Q: The target is 30S ribosomal protein S23 from an unclassified Mesotoga: MSTSYKDLHVWQLSMDYVTEIYKLTRDFPDYEKYGLGSQLQRSAVSIPSNIAEGSGRQHRKEFIQFLYLARGSLLESLTQLAIANRLGYINDCSLESTENVGTKINMMINKLISSLKKPGL

The starting antibody Fv, numbered sequentially along each chain, is: VH: QVQLVQSGSELKKPGASVKVSCKASEYTKRNPSANWVKQAPGQGFEWMGWINKKGGYPTYAQGFTGRFVFSLDTSVSTAYLQISSLKAEDTATYYCANMPKPPKGYWGQGTTVTVSS VL: DVVMTQTPPSLPVNPGEPASISCRSSQSYLLFLEDNQLHWYLQKPGQSPQLLIYKVSKRASGVPDRFSGSGSGTDFTLKISWVEAEDVGVYFCSQPLLNKWTFGGGTKLEIK

Modelled complex:
């Protein structure tokens, strides 16, 4: 019952995304440990966290609001990845791979929002 | 098709310096990421690090953090590898490589640096 | 740190025979199941490397279909269904991930 969010593909993929972000940030310079590295980890963790929290809320409108928060955190993390690439912390191939997953997560969030907005029969 | 053109091979004495250039053709000017790769005679490849055109920040692999300097001149779409205090073990062919999104990935023709007394 | 181990280091082959080259990564890099950045290059004698196979199994432009790649996880294979004289050179795998670009030790393919 309270673990039904773990069956959501968007939650599962978001967990993989977080794991990858932690692998990438592990190799950032030490002075980014509390800077860009920490910010990127925080924004990434917020994605599956908001999906899970929204799924536990009583009303569809609340779930939709948390899905928007998750999408916002996703876009924040993608921006921070682009910054990391410009600073030379991650290479172009790692950026591409991570962005491809981010795009899939974004599409899944949007699809879920749309399905939740449909009125009941 | 896309060309990374490197400067000519060089013969150097121990203790000297060398600066290898890598110029991108028109086709790759927009986003060159310059990776530097060392191939000692009869050996495989050793990645030395890279420099990102957009930020201009070099990243050096372990073992290449001292005498090696990467730089860019974006006005002429050229990346540089400078090696100071040359040693005999620096004798190698040095490649620049641009690693955009596959299937695109281009290598320079290589620059052989020979260090001998 | 990722170490890529290629076998065999040397591969003498008669023309028309098949060839198989193995590449093993010390670390299972399952970043995103569909987007494995394992590539194969050929360095012909006196030339710079050229891309053969990208993302495990995709042939680069102009590469004959007698070249194929496969694998997953930590184990990858390049196959040549029949070897021709122009295939002579050093084959190597690479992974440009985790802010690093790693290479296998290479496989020298020679005609017997």
């Amino acid at each position: 019952m309270s673990t039904s969010y773990k069956d959501l593909h968007v939650w599962q993929l978001s967990m993989d995304y977080v794991t990858e972000i932690y692998k990438l940030t592990r190799d950032f310079p030490d002075y980014e440990k509390y800077g860009l590295g920490s910010q990127l980890q925080r924004s990434a963790v917020s994605i599956p966290s908001n999906i899970a929290e929204g799924s536990g809320r009583q009303h569809r409108k609340e779930f939709i609001q948390f899905l928007y928060l998750a999408r916002g955190s996703l876009l924040e993390s993608l921006t921070q990845l682009a910054i990391a690439n410009r600073l030379g912390y991650i290479n172009d191939c790692s950026l591409e791979s991570t962005e491809n997953v981010g795009t899939k997560i974004n599409m899944m969030i949007n699809k879920l929002i749309s399905s939740l907005k449909k009125p009941g029969l | 098709q896309v060309q990374l053109v490197q400067s000519g091979s060089e013969l150097k004495k121990p203790g000297a310096s060398v600066k290898v250039s890598c110029k991108a053709s028109e086709y790759t000017k927009r986003n060159p990421s310059a990776n530097w790769v060392k191939q000692a005679p009869g050996q495989g490849f050793e990645w030395m690090g890279w420099i990102n055109k957009k930020g201009g920040y070099p990243t050096y692999a372990q073992g290449f953090t001292g005498r090696f300097v990467f730089s860019l001149d974006t006005s002429v779409s050229t990346a540089y590898l400078q090696i100071s205090s040359l040693k005999a073990e620096d004798t190698a062919t040095y490649y620049c490589a641009n690693m955009p999104k596959p299937p695109k990935g281009y290598w320079g023709q290589g620059t052989t640096v020979t260090v001998s007394s | 740190d990722v170490v890529m181990t290629q076998t065999p280091p040397s591969l003498p082959v008669n023309p028309g025979e098949p060839a198989s080259i193995s590449c093993r990564s010390s670390q299972s890099y399952l970043l995103f199941l569909e987007d494995n950045q394992l590539h194969w290059y050929l360095q012909k004698p006196g030339q710079s490397p050229q891309l053969l196979i990208y993302k495990v199994s995709k042939r680069a432009s102009g590469v004959p279909d007698r070249f194929s790649g496969s694998g997953s996880g930590t184990d990858f294979t390049l196959k040549i269904s029949w070897v021709e004289a122009e295939d002579v050179g050093v084959y190597f795998c690479s992974q440009p991930l985790l802010n690093k670009w790693t290479f296998g030790g290479g496989t020298k393919l020679e005609i017997k």

A: The structures and effects here are computed predictions, with no binding measurements behind them.

Q: Does heavy G56N with light N99D bind more tightly or more loosely than the starting design?

A: Far more loosely, the prediction says. Heavy Gly56 in CDR-H2 has no steady contact, while light Asn99 in CDR-L3 rests against the target's Tyr89 and Ile90. A charge may suit that spot poorly, but the mutant cannot be placed reliably, so the cause is uncertain. The start remains the running best.

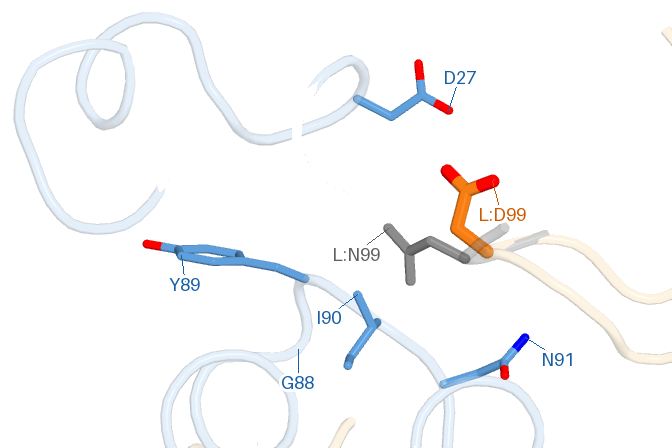
Light N99D near target Tyr89, Ile90 and Asn91, with the old side chain gray, the new orange and the target's residues blue. Each close-up shows one of several predicted models, with close polar atoms joined by dashes; the text goes by what most predictions agree on, which may be fewer bonds.

Q: Should I prioritize heavy S33D with heavy K54R?

A: There is no particular reason to; predicted binding is about unchanged. Heavy Ser33 hydrogen-bonds to target Asp92, whereas Asp33 only grazes target Asn91. Heavy Arg54 keeps lysine's packing on target Arg86 and adds a hydrogen bond to its backbone. Gains and losses may cancel, and neither mutation is kept.

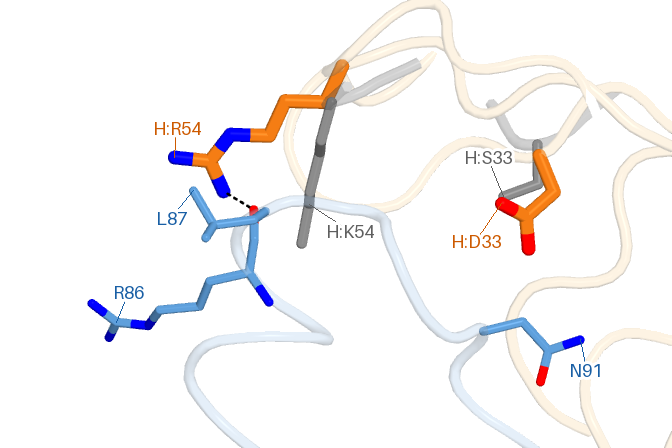
Heavy K54R and S33D near target Arg86, Leu87 and Asn91, with the old binder overlaid on the new pose.

Q: Is heavy Y57D with light L98I bad news?

A: Yes, predicted binding falls, and both are dropped. Heavy Tyr57 lies against target Leu87, and light Leu98 against target Leu24. Aspartate offers little nonpolar surface and isoleucine branches differently, so either could spoil the fit, though no dependable pose emerges to show it.

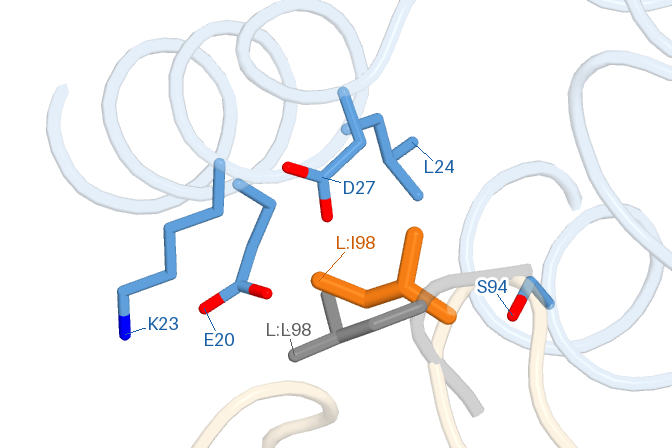
Light L98I near target Lys23, Leu24 and Ser94.

Q: Does light F32E with light D35K compromise binding?

A: No, it is predicted to roughly match the running best, which stays. In CDR-L1, Phe32 touches the target's Tyr17, Glu20, Ser97 and Val101, and Asp35 touches its Ser97. Neither replacement holds a steady contact, and the binder shifts. These contacts appear dispensable, perhaps because the new pose compensates.

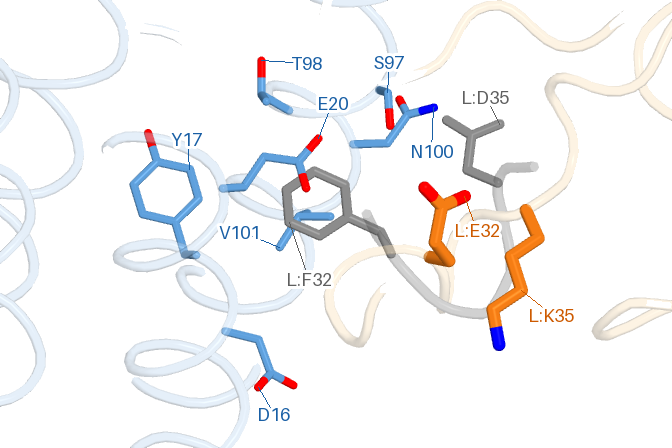
Light F32E and D35K near target Tyr17, Glu20, Ser97 and Val101.

Q: Will the target be bound less tightly after heavy N52K, heavy G55Y and light K55Y?

A: Yes, less tightly in the model, so none is kept. Heavy Asn52 and Gly55 hydrogen-bond to the backbone of target Asn85 and Arg86 respectively, and light Lys55 forms a salt bridge with target Glu96. Larger residues may crowd CDR-H2, and tyrosine cannot make that bridge, but the mutant's placement is too uncertain to tell what matters.

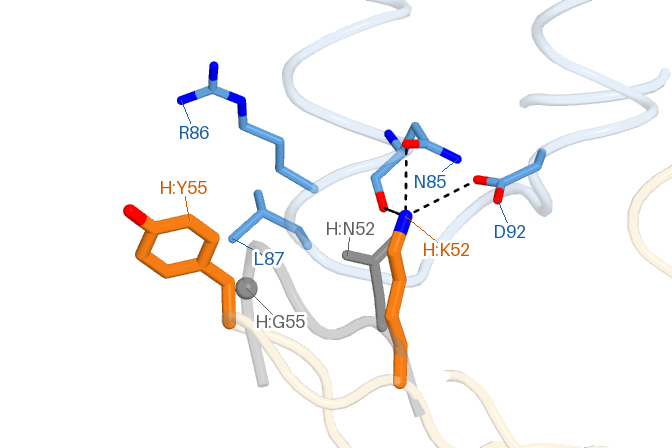
Heavy N52K and G55Y near target Asn85, Arg86 and Leu87.

Q: Should light Y29R with light Q37E be considered a gain-of-binding mutant?

A: No, it is predicted to be neutral and is set aside. Light Tyr29 hydrogen-bonds to target Glu20, while Arg29 finds no lasting partner. Light Gln37 contacts target Cys93 and Ser97, while Glu37 sits near the like-charged target Glu96. The contacts do not explain why this costs so little.

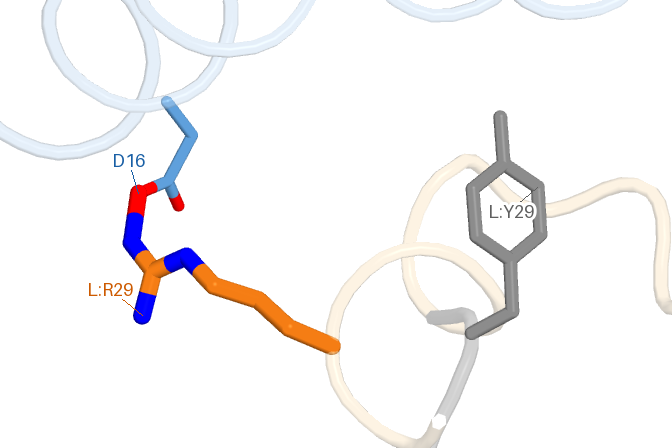
Light Y29R near target Asp16, with the old binder overlaid on the new pose.

Q: Do heavy W50F, heavy Y57K and light L97N together tighten or loosen binding?

A: They are predicted to loosen it greatly and are discarded. Heavy Trp50 covers the target's Gly88, Ile90 and Asn91, heavy Tyr57 meets its Leu87, and light Leu97 makes only glancing contact. Phenylalanine's smaller ring may cover that loop less well, but with no reliable pose and three mutations, this is conjecture.

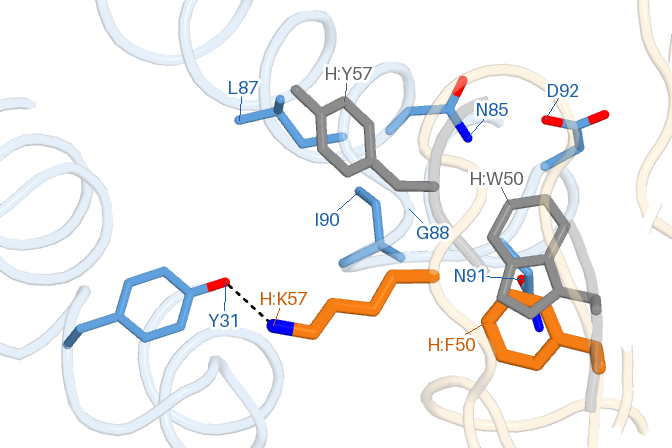
Heavy W50F and Y57K near target Leu87, Gly88, Ile90 and Asn91.

Q: Should I prioritize heavy K101R with light Y29K and L31F?

A: Not especially; computed binding stays level, so the start stands. In CDR-H3, Arg101 keeps lysine's contact with target Glu96 and adds a salt bridge to target Glu99. Light Phe31 extends leucine's packing from target Glu20 to Ser97 and Val101. Possibly offsetting this, light Lys29 loses tyrosine's hydrogen bond, and light Glu34 loses its salt bridge to target Lys104.

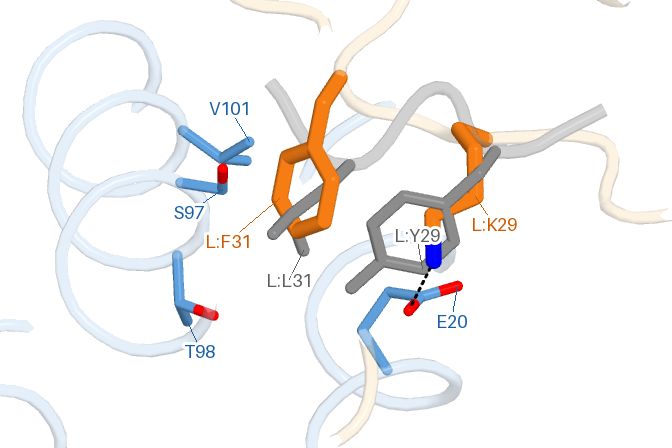
Light L31F and Y29K near target Glu20, Ser97 and Val101, with the old binder overlaid on the new pose.

Q: Is heavy G55W with light P96T and N99M bad news?

A: Yes, predicted binding drops sharply, and all are rejected. Heavy Gly55 bonds to target Arg86 through the backbone, light Pro96 contacts target Asn91 and Cys93, and light Asn99 meets target Tyr89 and Ile90. Tryptophan may overfill glycine's place, though no trustworthy pose confirms that.

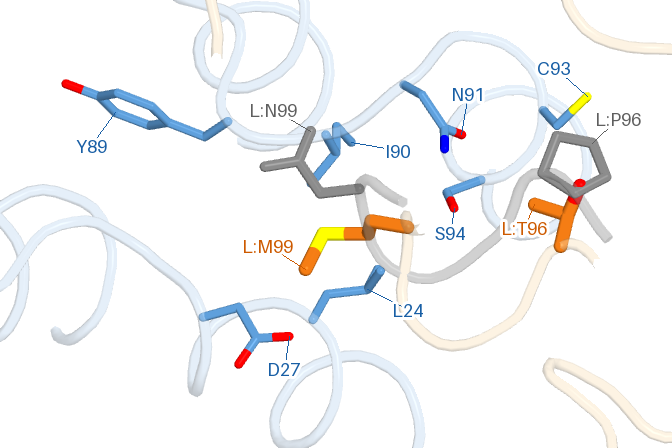
Light N99M and P96T near target Tyr89, Ile90, Asn91 and Cys93.

Q: Does heavy K54Y with heavy Y57R compromise binding?

A: No, it is a predicted improvement and becomes the running best. Heavy Tyr54 lies against target Arg86 as lysine does, but without a like charge. Heavy Arg57 trades tyrosine's packing on target Leu87 for a backbone-to-backbone hydrogen bond there, and reaches target Pro29. Either could help. Charge alone is a doubtful explanation at heavy 57, since the lysine there belongs to a losing mutant.

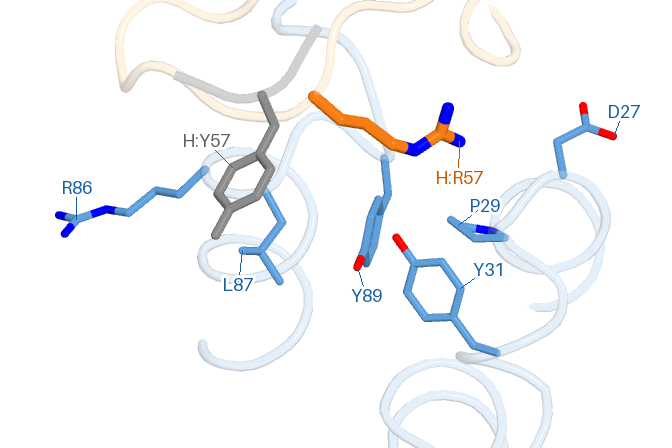
Heavy Y57R near target Pro29, Arg86 and Leu87.

Q: Will the target be bound less tightly after adding light L30P, P96L and L97Y?

A: No, more tightly by prediction, so all three carry forward. Light Leu97 only brushes the target, whereas Tyr97 packs against target Glu20 and hydrogen-bonds to it. Light Leu96 keeps proline's contact with target Cys93, and light Pro30 skims Glu20 where leucine has no steady contact. Tyrosine's reach and hydroxyl plausibly help, but no mutation is isolated.

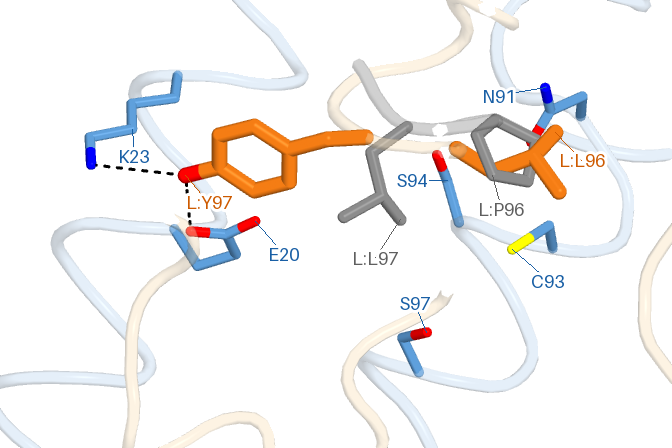
Light L97Y and P96L near target Glu20, Cys93 and Ser94.

Q: Should heavy K101T with light Y97R be considered a gain-of-binding mutant?

A: Yes, it gains predicted binding and becomes the running best. Light Arg97 replaces tyrosine's hydrogen bond to target Glu20 with a salt bridge, despite the nearby positive target Lys23. Heavy Lys101 rests on target Asp92, while Thr101 hydrogen-bonds to target Glu96. Heavy Pro100 now meets target Asp92 and bonds to the Cys93 backbone, suggesting that the shorter neighbor lets CDR-H3 settle closer.

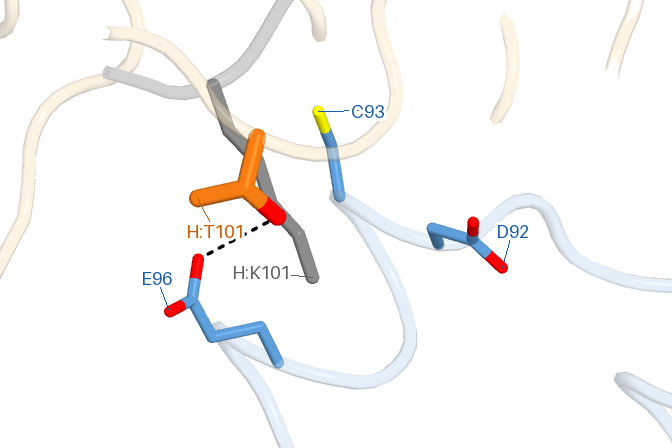
Heavy K101T near target Asp92, Cys93 and Glu96.

Q: Does light Y29R with light L33F bind more tightly or more loosely than the running best?

A: Much more loosely in the model, so both are dropped. Light Tyr29 now only grazes target Ser97, and light Leu33 packs against target Glu20 and Ser97. Neither replacement keeps a steady contact, and heavy Pro100 and light Leu98 lose contacts too. Y29R appears earlier in a neutral mutant, which casts suspicion on L33F, although the background differs.

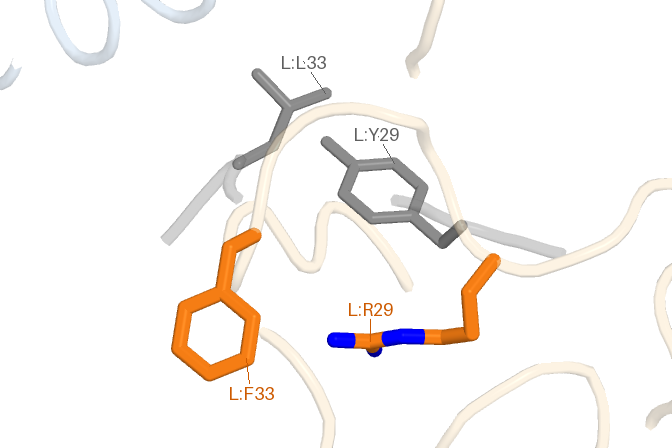
Light L33F and Y29R, with the old binder overlaid on the new pose and no target residue close enough to draw.

Q: Should I prioritize heavy P32R with light L33F?

A: No, predicted binding falls, and the running best holds. Heavy Pro32 in CDR-H1 has no steady contact, while Arg32 forms a salt bridge with target Asp92, which heavy Pro100 stops touching. Light Phe33 this time keeps leucine's contacts and adds target Thr98 and Val101. These added contacts do not account for the decline.

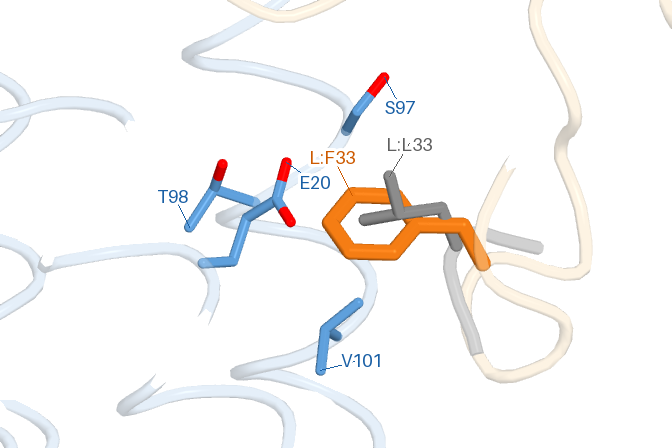
Light L33F near target Glu20, Ser97, Thr98 and Val101.

Q: Is combining heavy P32R, G55A and P102G bad news?

A: Yes, the predicted loss is large, and none is kept. The original residues have no steady contacts in the running best. Heavy Arg32 again pairs with target Asp92, Ala55 touches target Leu87, and Gly102 stays clear. However, heavy Arg57 leaves target Pro29, and heavy Pro100 loses target Asp92 and Cys93. The original prolines and glycine may maintain loop shape.

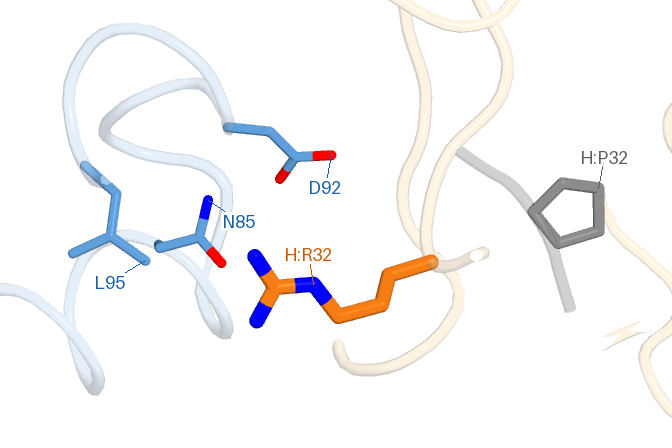
Heavy P32R near target Asn85, Asp92 and Leu95, with the old binder overlaid on the new pose.

Q: Which design is best overall?

A: The one with heavy K54Y, Y57R and K101T and light L30P, P96L and L97R. It is predicted to bind far better than the start, with moderate confidence in its interface.

Its sequence is: VH: QVQLVQSGSELKKPGASVKVSCKASEYTKRNPSANWVKQAPGQGFEWMGWINKYGGRPTYAQGFTGRFVFSLDTSVSTAYLQISSLKAEDTATYYCANMPTPPKGYWGQGTTVTVSS VL: DVVMTQTPPSLPVNPGEPASISCRSSQSYPLFLEDNQLHWYLQKPGQSPQLLIYKVSKRASGVPDRFSGSGSGTDFTLKISWVEAEDVGVYFCSQLRLNKWTFGGGTKLEIK

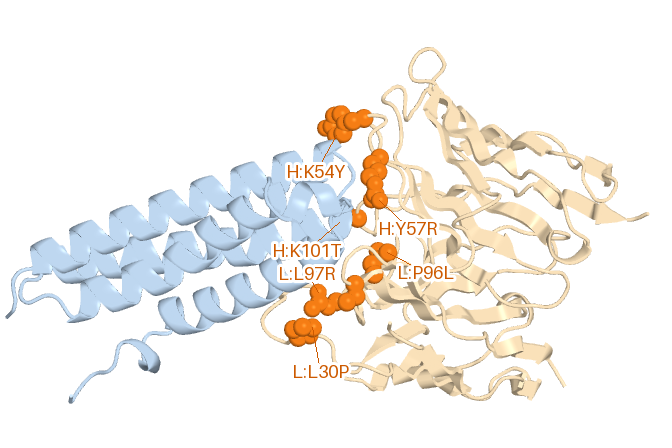
The final complex, with the target pale blue, the binder pale orange and side chains that differ from the start as orange spheres.

Q: What does this target want from a binder?

A: The predictions favor a close fit along the target's Asn85 to Ser94, much of it through backbone hydrogen bonds. These come from heavy Asn52, Arg57 and Pro100 and light Asn99, while aromatic heavy Trp50 and Tyr54 and nonpolar light Leu96 supply packing. On the flanking helices, they favor a long hydrogen-bond donor at light 97, best of all arginine, for target Glu20, and a short polar heavy Thr101 for target Glu96. Leucines at light 33 and 98 pack on target Ser97 and Leu24 respectively.

Every mutant that replaces heavy Trp50, Gly55 or Pro32, or light Leu33 or Asn99, has weaker predicted binding, so those changes are best avoided, though none is tested alone. Extra contacts, even salt bridges, do not reliably help when existing ones are lost.